# Fitting a minibinder to a Piscirickettsia enzyme

The surface this binder covers is mostly helical, a mix of nonpolar and charged side chains with loops alongside. It belongs to a putative quinol monooxygenase from Piscirickettsia.

Target sequence: MGNTKNIDNNYCAVAPYFKIHSGKIDEFKGVCQGLVEKVKSEPNCLYYAFSFHDDEVHCREAFADAAAFLYHLDNVAELLDQALTIADLVKIEVHATVETIEELRPVLAKFHPKYFTFEGGILR

The starting binder has 67 residues and three helices: QSVAELFVEAFAAAGDSPEREGLLRLMEEFKELLEEQEEVEEDPDRKEEYRRAARSMERLLELARAQ

The two are predicted to dock like this:
């Protein structure tokens, strides 16, 4: 009866990268705190963490499946809009199986993500 | 921008291409997730939000399948 935590199924990881506007680092950190609080209610978000190098930031995100990621987008839409008033979205990476990527590709087209296809891995 | 709006834009771009079937499948999965969240949600206001979102997705699916 345990859950299968196999990365080669529906698991998808997303990594947006931000460049914070001049003088806005502390404000951006506040928005990140709000985002983390919002995500705590998402049962199918498996990992969500912001990491900073000065005014460069990325979030590492992992979801049980593509639908969980889309749910996350709606859940955080307002806070993400706020973040984008004080930072630029430099790029987005999506890491998933080929099947999941093909489902997401037309939905995410306007964001021009770079897609990486899993060649194996584990989740604990 | 909402996920429903992303789906609308994706369907417009895909037309009758093979991408259409994958989009319909993902929309169905997303609707099912909203229905599951509505079922377990205890706050009446949040429960209604999930229900509205799921109904909006069902209507979008009906329109997409009619084409």
């Amino acid at each position: 009866m345990g859950n299968t935590k196999n990365i080669d199924n529906n698991y998808c990881a997303v990594a947006p990268y931000f460049k914070i506007h001049s003088g806005k680092i502390d404000e951006f950190k506040g928005v990140c705190q709000g985002l983390v609080e919002k995500v705590k209610s998402e049962p199918n978000c498996l990992y969500y963490a912001f990491s900073f190098h000065d005014d460069e930031v990325h979030c590492r995100e992992a979801f049980a499946d593509a639908a969980a990621f889309l749910y996350h987008l709606d859940n955080v839409a307002e806070l993400l809009d706020q973040a984008l008033t004080i930072a630029d979205l430099v790029k987005i990476e999506v890491h998933a199986t080929v099947e999941t990527i093909e489902e997401l590709r037309p939905v995410l087209a306007k964001f021009h993500p770079k897609y990486f296809t899993f060649e194996g891995g584990i989740l604990r | 921008q909402s996920v429903a709006e992303l789906f609308v834009e994706a369907f417009a771009a895909a037309g009758d291409s093979p991408e259409r079937e994958g989009l319909l499948r993902l929309m169905e999965e997303f609707k099912e997730l909203l229905e599951e969240q509505e079922e377990v949600e205890e706050d009446p206001d949040r429960k209604e939000e999930y229900r509205r979102a799921a109904r909006s997705m069902e209507r979008l699916l009906e329109l997409a399948r009619a084409q």

Every structure here is a model, and every change in binding is predicted rather than measured. Each mutant is built on the best binder so far, the incumbent, and compared with it. Substitutions are always in the binder.

## R25→N and L26→Y

Together, R25→N and L26→Y in helix 2 are computed to be strongly unfavorable. In the starting design, R25 forms a salt bridge with target E103, while L26 rests against target A66, L70 and E103. The mutant cannot be placed reliably, so the lost charge and tyrosine's bulk are only possible explanations.

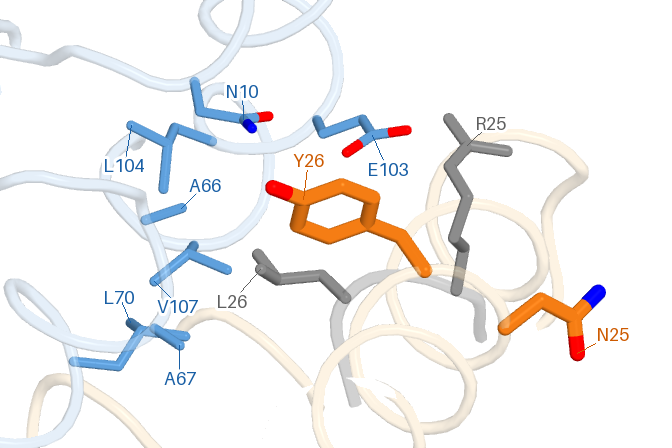
R25→N and L26→Y, with old side chains in gray, new ones in orange, and target residues including A66, L70 and E103 in blue. Throughout, dashed lines are the polar contacts of just the one model drawn; the text goes by what most predictions agree on, which may be fewer bonds.

## V3→A and Q37→L

V3→A in helix 1 with Q37→L in helix 2 is computed to be highly unfavorable. Alanine keeps the backbone hydrogen bond to target D74 but loses valine's packing against target L70 and D74. L37 meets target P43 and Y71 as glutamine does, so suspicion falls on the shortened side chain at position 3.

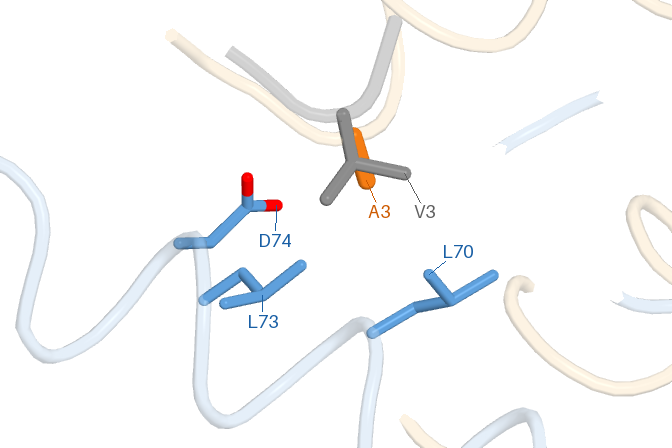
V3→A beside target L70, L73 and D74.

## L6→A and E9→L

The helix 1 pair L6→A and E9→L is computed to be strongly unfavorable. L6 normally lies against target V107, K110 and F111, and E9 makes a salt bridge to that lysine. No dependable binding mode emerges, plausibly because nonpolar surface and a complementary charge disappear together.

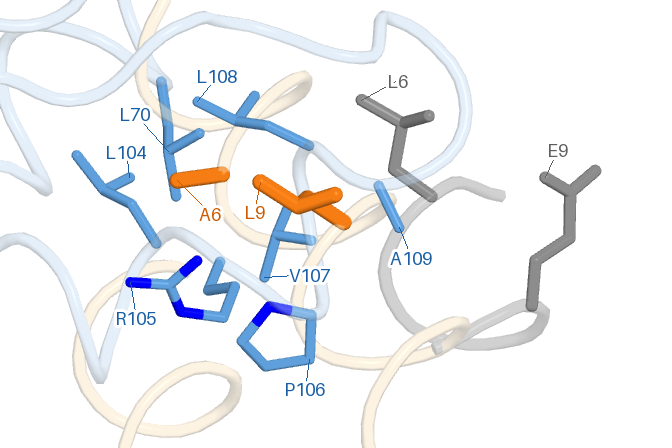
L6→A and E9→L, overlaid on the incumbent's pose near target L70, P106 and V107.

## E29→R and L61→I

The mutant carrying E29→R in helix 2 and L61→I in helix 3 is computed to be favorable. E29 holds a negative charge close to target E103, and arginine turns that likely repulsion into a salt bridge. Position 61 has no lasting target contact before or after, making the charge reversal the likelier cause, though it is not tested alone. Both substitutions carry forward.

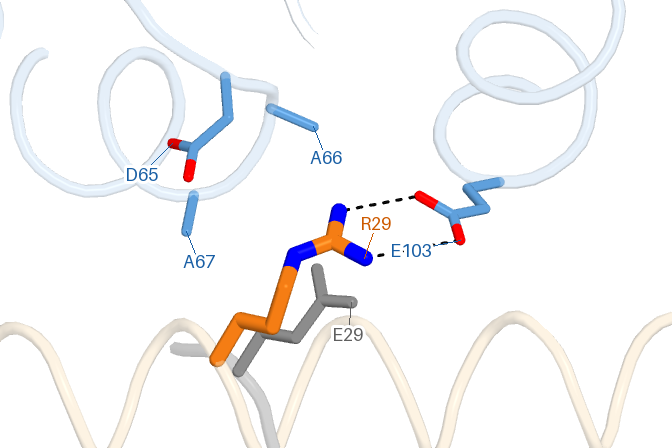
E29→R with target D65, A66, A67 and E103.

## Q37→V and Y50→L

Combining Q37→V in helix 2 with Y50→L in helix 3 is computed to be favorable. Valine preserves the packing against target P43 and Y71, whose rings may suit a nonpolar neighbor. L50 gives up tyrosine's hydrogen bond and packing with target Y71 and only grazes it, so the contacts do not readily explain the gain. This mutant becomes the incumbent.

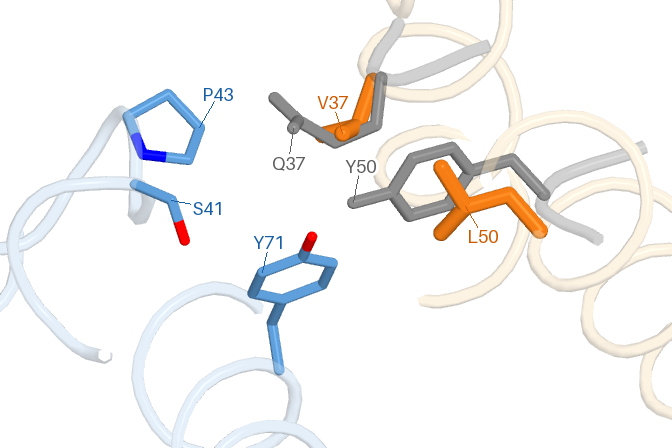
Q37→V and Y50→L near target S41, P43 and Y71.

## R29→F and L33→I

In helix 2, R29→F plus L33→I is computed to be very unfavorable. Phenylalanine cannot reproduce arginine's salt bridge to target E103, and isoleucine moves a branch toward the backbone where L33 fits against target A67 and Y71. Either could matter, but the mutant's placement is too uncertain to tell.

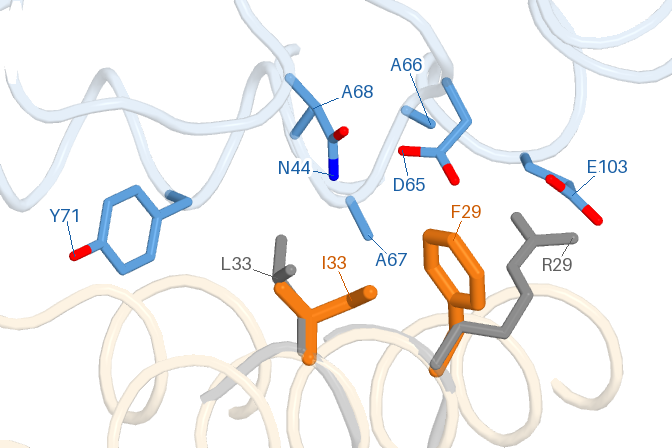
R29→F and L33→I, overlaid on the incumbent's pose near target A67, Y71 and E103.

## V3→L and L26→R

With V3→L and L26→R, the change is computed to be strongly unfavorable. Both original side chains touch target L70, from different helices, and the mutant has no convincing docked arrangement. Arginine might pair with target E103, but would also bring charge against nonpolar A66 and L70 of the target. The larger residue at binder position 3 may fit poorly too.

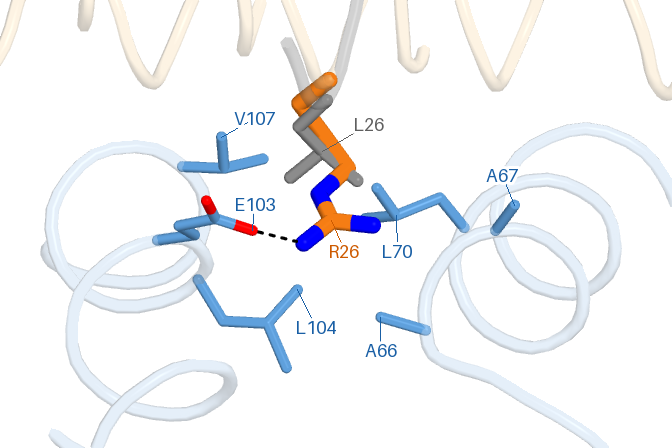
L26→R among target A66, L70, E103 and V107.

## L26→F and R29→M

L26→F and R29→M, about a helical turn apart, are computed to be unfavorable by a wide margin. A rigid ring replaces the leucine beside target A66, L70 and E103, while methionine removes the charge that pairs with target E103. Crowding and lost attraction are reasonable guesses, since the new contacts cannot be established.

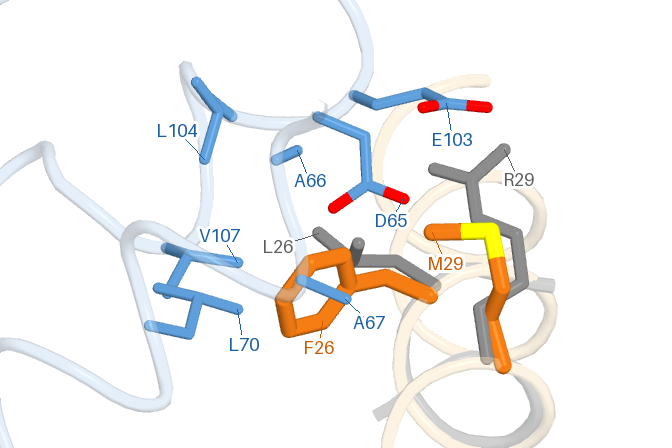
L26→F and R29→M, overlaid on the incumbent's pose near target D65, A66, L70 and E103.

## E9→Y and R29→Q

The pairing of E9→Y with R29→Q is computed to be unfavorable. The salt bridges to target K110 and E103 vanish: Y9 finds no stable partner, and Q29 only brushes target A67. Binder E19 also loses its packing against target P106. These neutral side chains seem to be poor substitutes for matched charges.

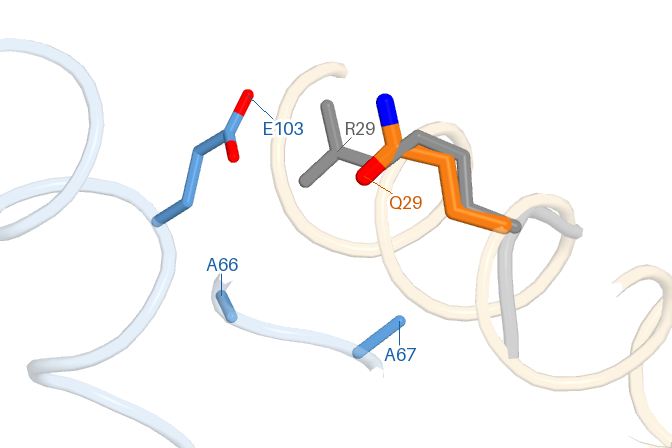
R29→Q beside target A66, A67 and E103.

## A10→G and V37→F

A10→G in helix 1 with V37→F in helix 2 is computed to be roughly neutral, and the incumbent stays. Glycine surrenders most of alanine's contact with target P106 and V107. F37 keeps target P43 and Y71 and reaches N44 as well, while binder L33 loses touch with that tyrosine. Gains and losses may cancel.

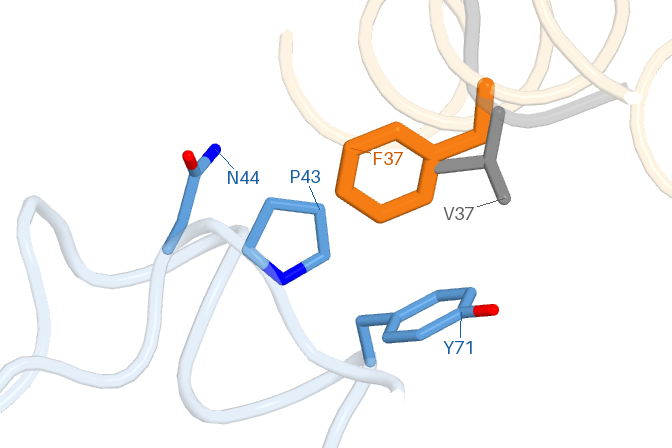
V37→F with target P43, N44 and Y71.

## L26→F and R29→Y

Introducing L26→F and R29→Y is computed to be strongly unfavorable. Aromatic rings replace the leucine against target L70 and the arginine paired with target E103, and no trustworthy complex results. Tyrosine, arginine and phenylalanine at binder position 26 all accompany large predicted losses, suggesting limited room there, although each comes with another substitution.

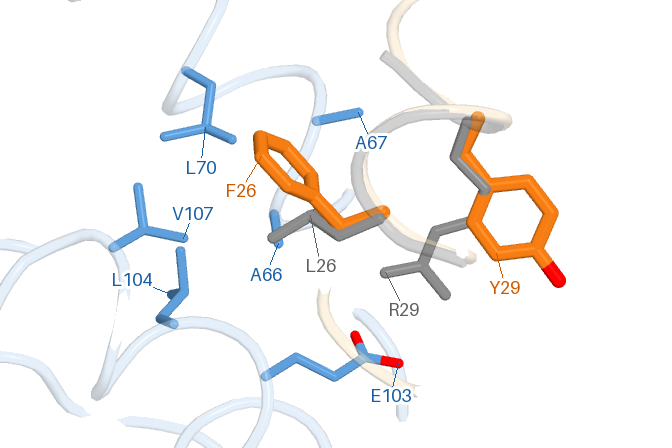
L26→F and R29→Y, overlaid on the incumbent's pose near target A66, L70 and E103.

## L6→Q and L23→K

The mutant with L6→Q in helix 1 and L23→K in helix 2 is computed to be unfavorable. Q6 trades packing against target V107 and F111 for a hydrogen bond to target K110, which loses its bonds to binder Q1 and E9. K23 leaves target P106 and scarcely reaches target E103. Binder V3 shifts from target L70 to L73, and binder A4 engages target D74, but the new contacts apparently fail to repay the losses.

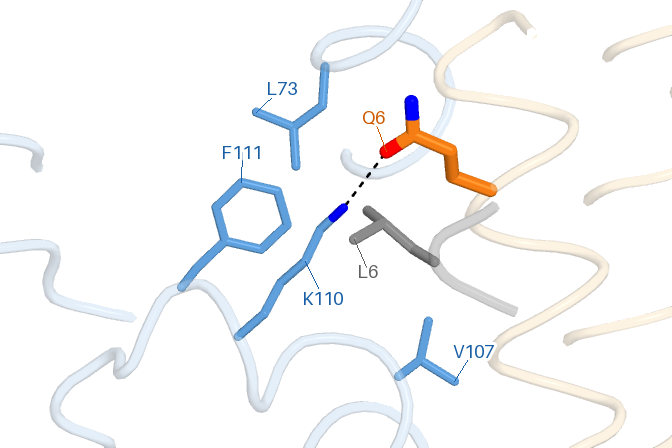
L6→Q near target L73, V107, K110 and F111.

## Q1→D and V3→N

At the binder's N terminus, Q1→D with V3→N is computed to be highly unfavorable. D1 turns a hydrogen bond with target K110 into a salt bridge. N3 keeps valine's contacts and adds hydrogen bonds to target D74 and the backbone of target L70. These gains do not explain the result. Stripping water from asparagine may be costly, and binder E19 now sits near the like charge of target E102.

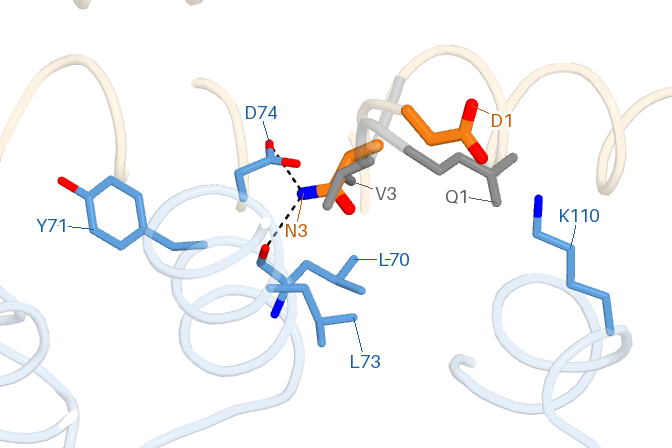
Q1→D and V3→N with target L70, D74 and K110.

## V3→A and L50→Q

V3→A combined with L50→Q is computed to be unfavorable. Alanine again retains the backbone hydrogen bond while losing the packing against target L70 and D74. Q50, like leucine, hardly meets target Y71. The recurring loss of packing suggests that valine's side chain matters.

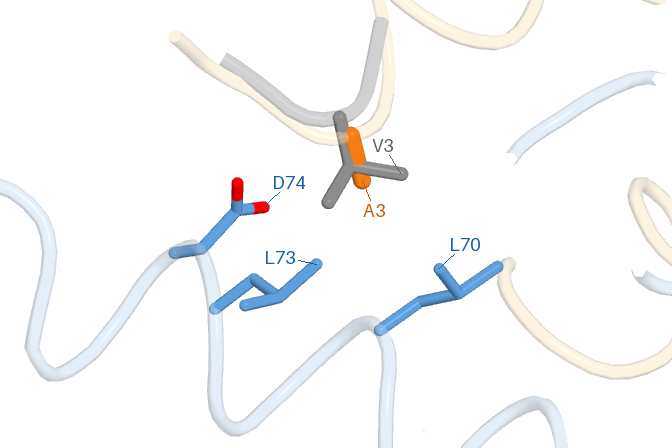
V3→A next to target L70, L73 and D74.

## Q1→D and L23→S

Together, Q1→D and L23→S are computed to be unfavorable. This time D1 leaves target K110 and only skims target D74. S23 exchanges packing against target P106 for a hydrogen bond to the backbone of target E103. Binder E19 gains a salt bridge with target R105, and binder L26 reaches target L104, seemingly without making up the difference.

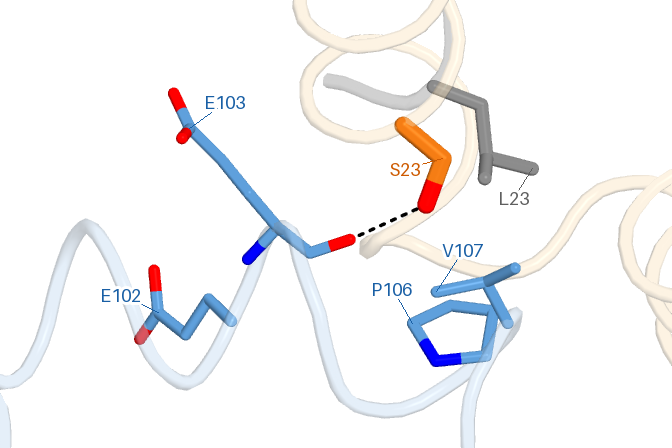
L23→S near target E102, E103, P106 and V107.

## G22→R and E35→Q

The helix 2 pair G22→R and E35→Q is computed to be favorable. Glycine makes only glancing contact with target E103, whereas arginine lies against target E102. No salt bridge appears, but positive charge may suit this acidic patch, and replacing glycine may steady the helix. Position 35 has no persistent target contact, though its lost negative charge could contribute. Binder E19 loses its packing against target P106. Both substitutions join the incumbent.

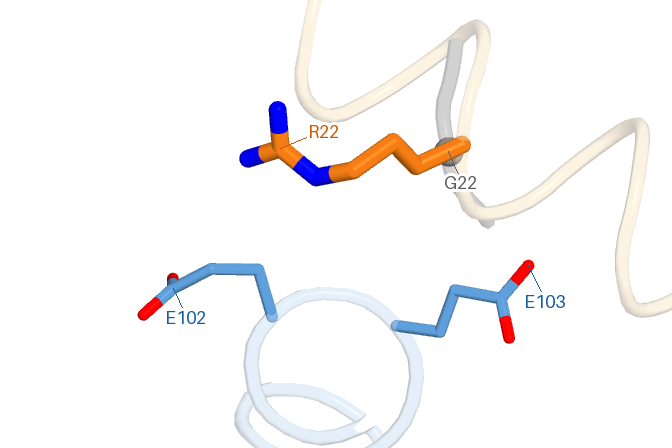
G22→R beside target E102 and E103.

## R22→L and L23→R

Swapping neighbors through R22→L and L23→R is computed to be strongly unfavorable. L22 touches target E103 as well as E102, and R23 still meets target P106. The chemistry looks mismatched, however, with leucine facing acids and arginine facing a nonpolar ring. Binder A10 and L26 also lose contact with target V107 and A67, respectively.

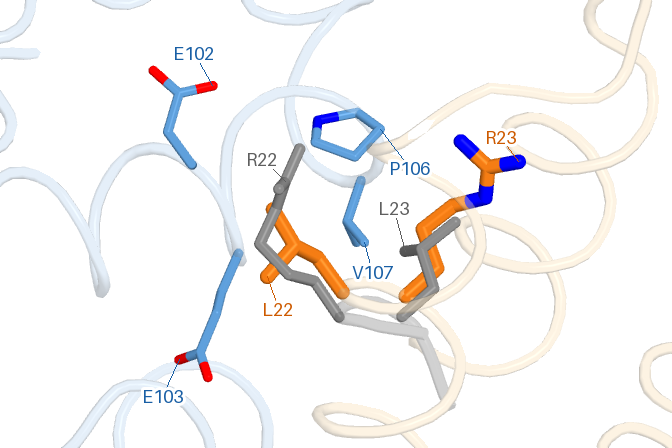
R22→L and L23→R with target E102, E103, P106 and V107.

## R22→D and L50→E

R22→D with L50→E is computed to be very unfavorable. D22 loses the contact with target E102, plausibly through charge repulsion, while E50 stays at the fringe of target Y71. Binder L6 gains packing against target K110, but binder A10 and L26 again lose target V107 and A67. Binder R29 also loses its salt bridge, which in this incumbent is with target D65.

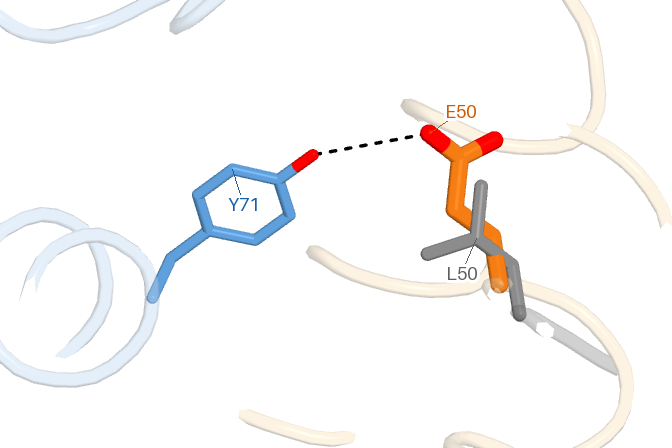
L50→E beside target Y71.

## The resulting binder

The best design carries G22→R, E29→R, E35→Q, Q37→V, Y50→L and L61→I. It is computed to be far more favorable than the start, with a confidently predicted interface.

Final sequence: QSVAELFVEAFAAAGDSPERERLLRLMERFKELLQEVEEVEEDPDRKEELRRAARSMERLIELARAQ

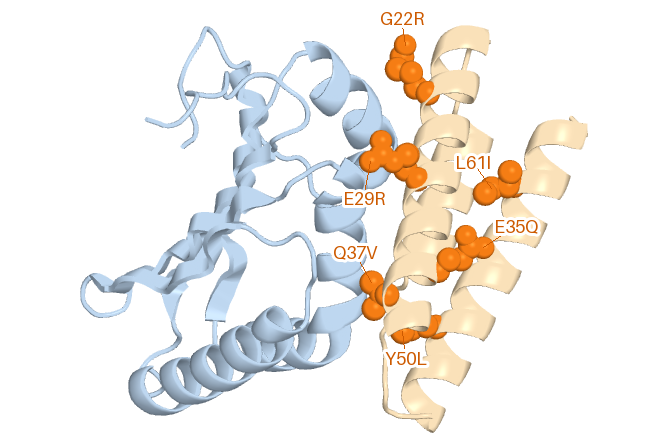
The final complex, with the target in pale blue, the binder in pale orange, and side chains that differ from the start as orange spheres.

## What this target wants from a binder

The predictions favor a nonpolar core bordered by complementary charges, though paired substitutions make each position's preference an inference. On binder helix 1, that means valine at 3 against target L70 and D74, leucine at 6 against target V107 and F111, and alanine at 10 by target P106. On helix 2, it means leucines at 23, 26 and 33, covering target P106, L70 and A67. Binder F7, F30 and L34 complete the packing around target L70 and Y71 but are never varied. Position 37 suits valine and appears to tolerate phenylalanine.

Around that core, the models favor binder Q1 and E9 beside target K110, arginine at 22 beside target E102, and arginine at 29 within reach of target D65 or E103.

They argue against larger side chains at binder position 26, smaller or polar ones at 3, 6 and 23, and acidic ones at 22 and 29. Added hydrogen bonds deserve caution too: mutants that gain them by putting polar residues at 3, 6 or 23 are all predicted to bind less well.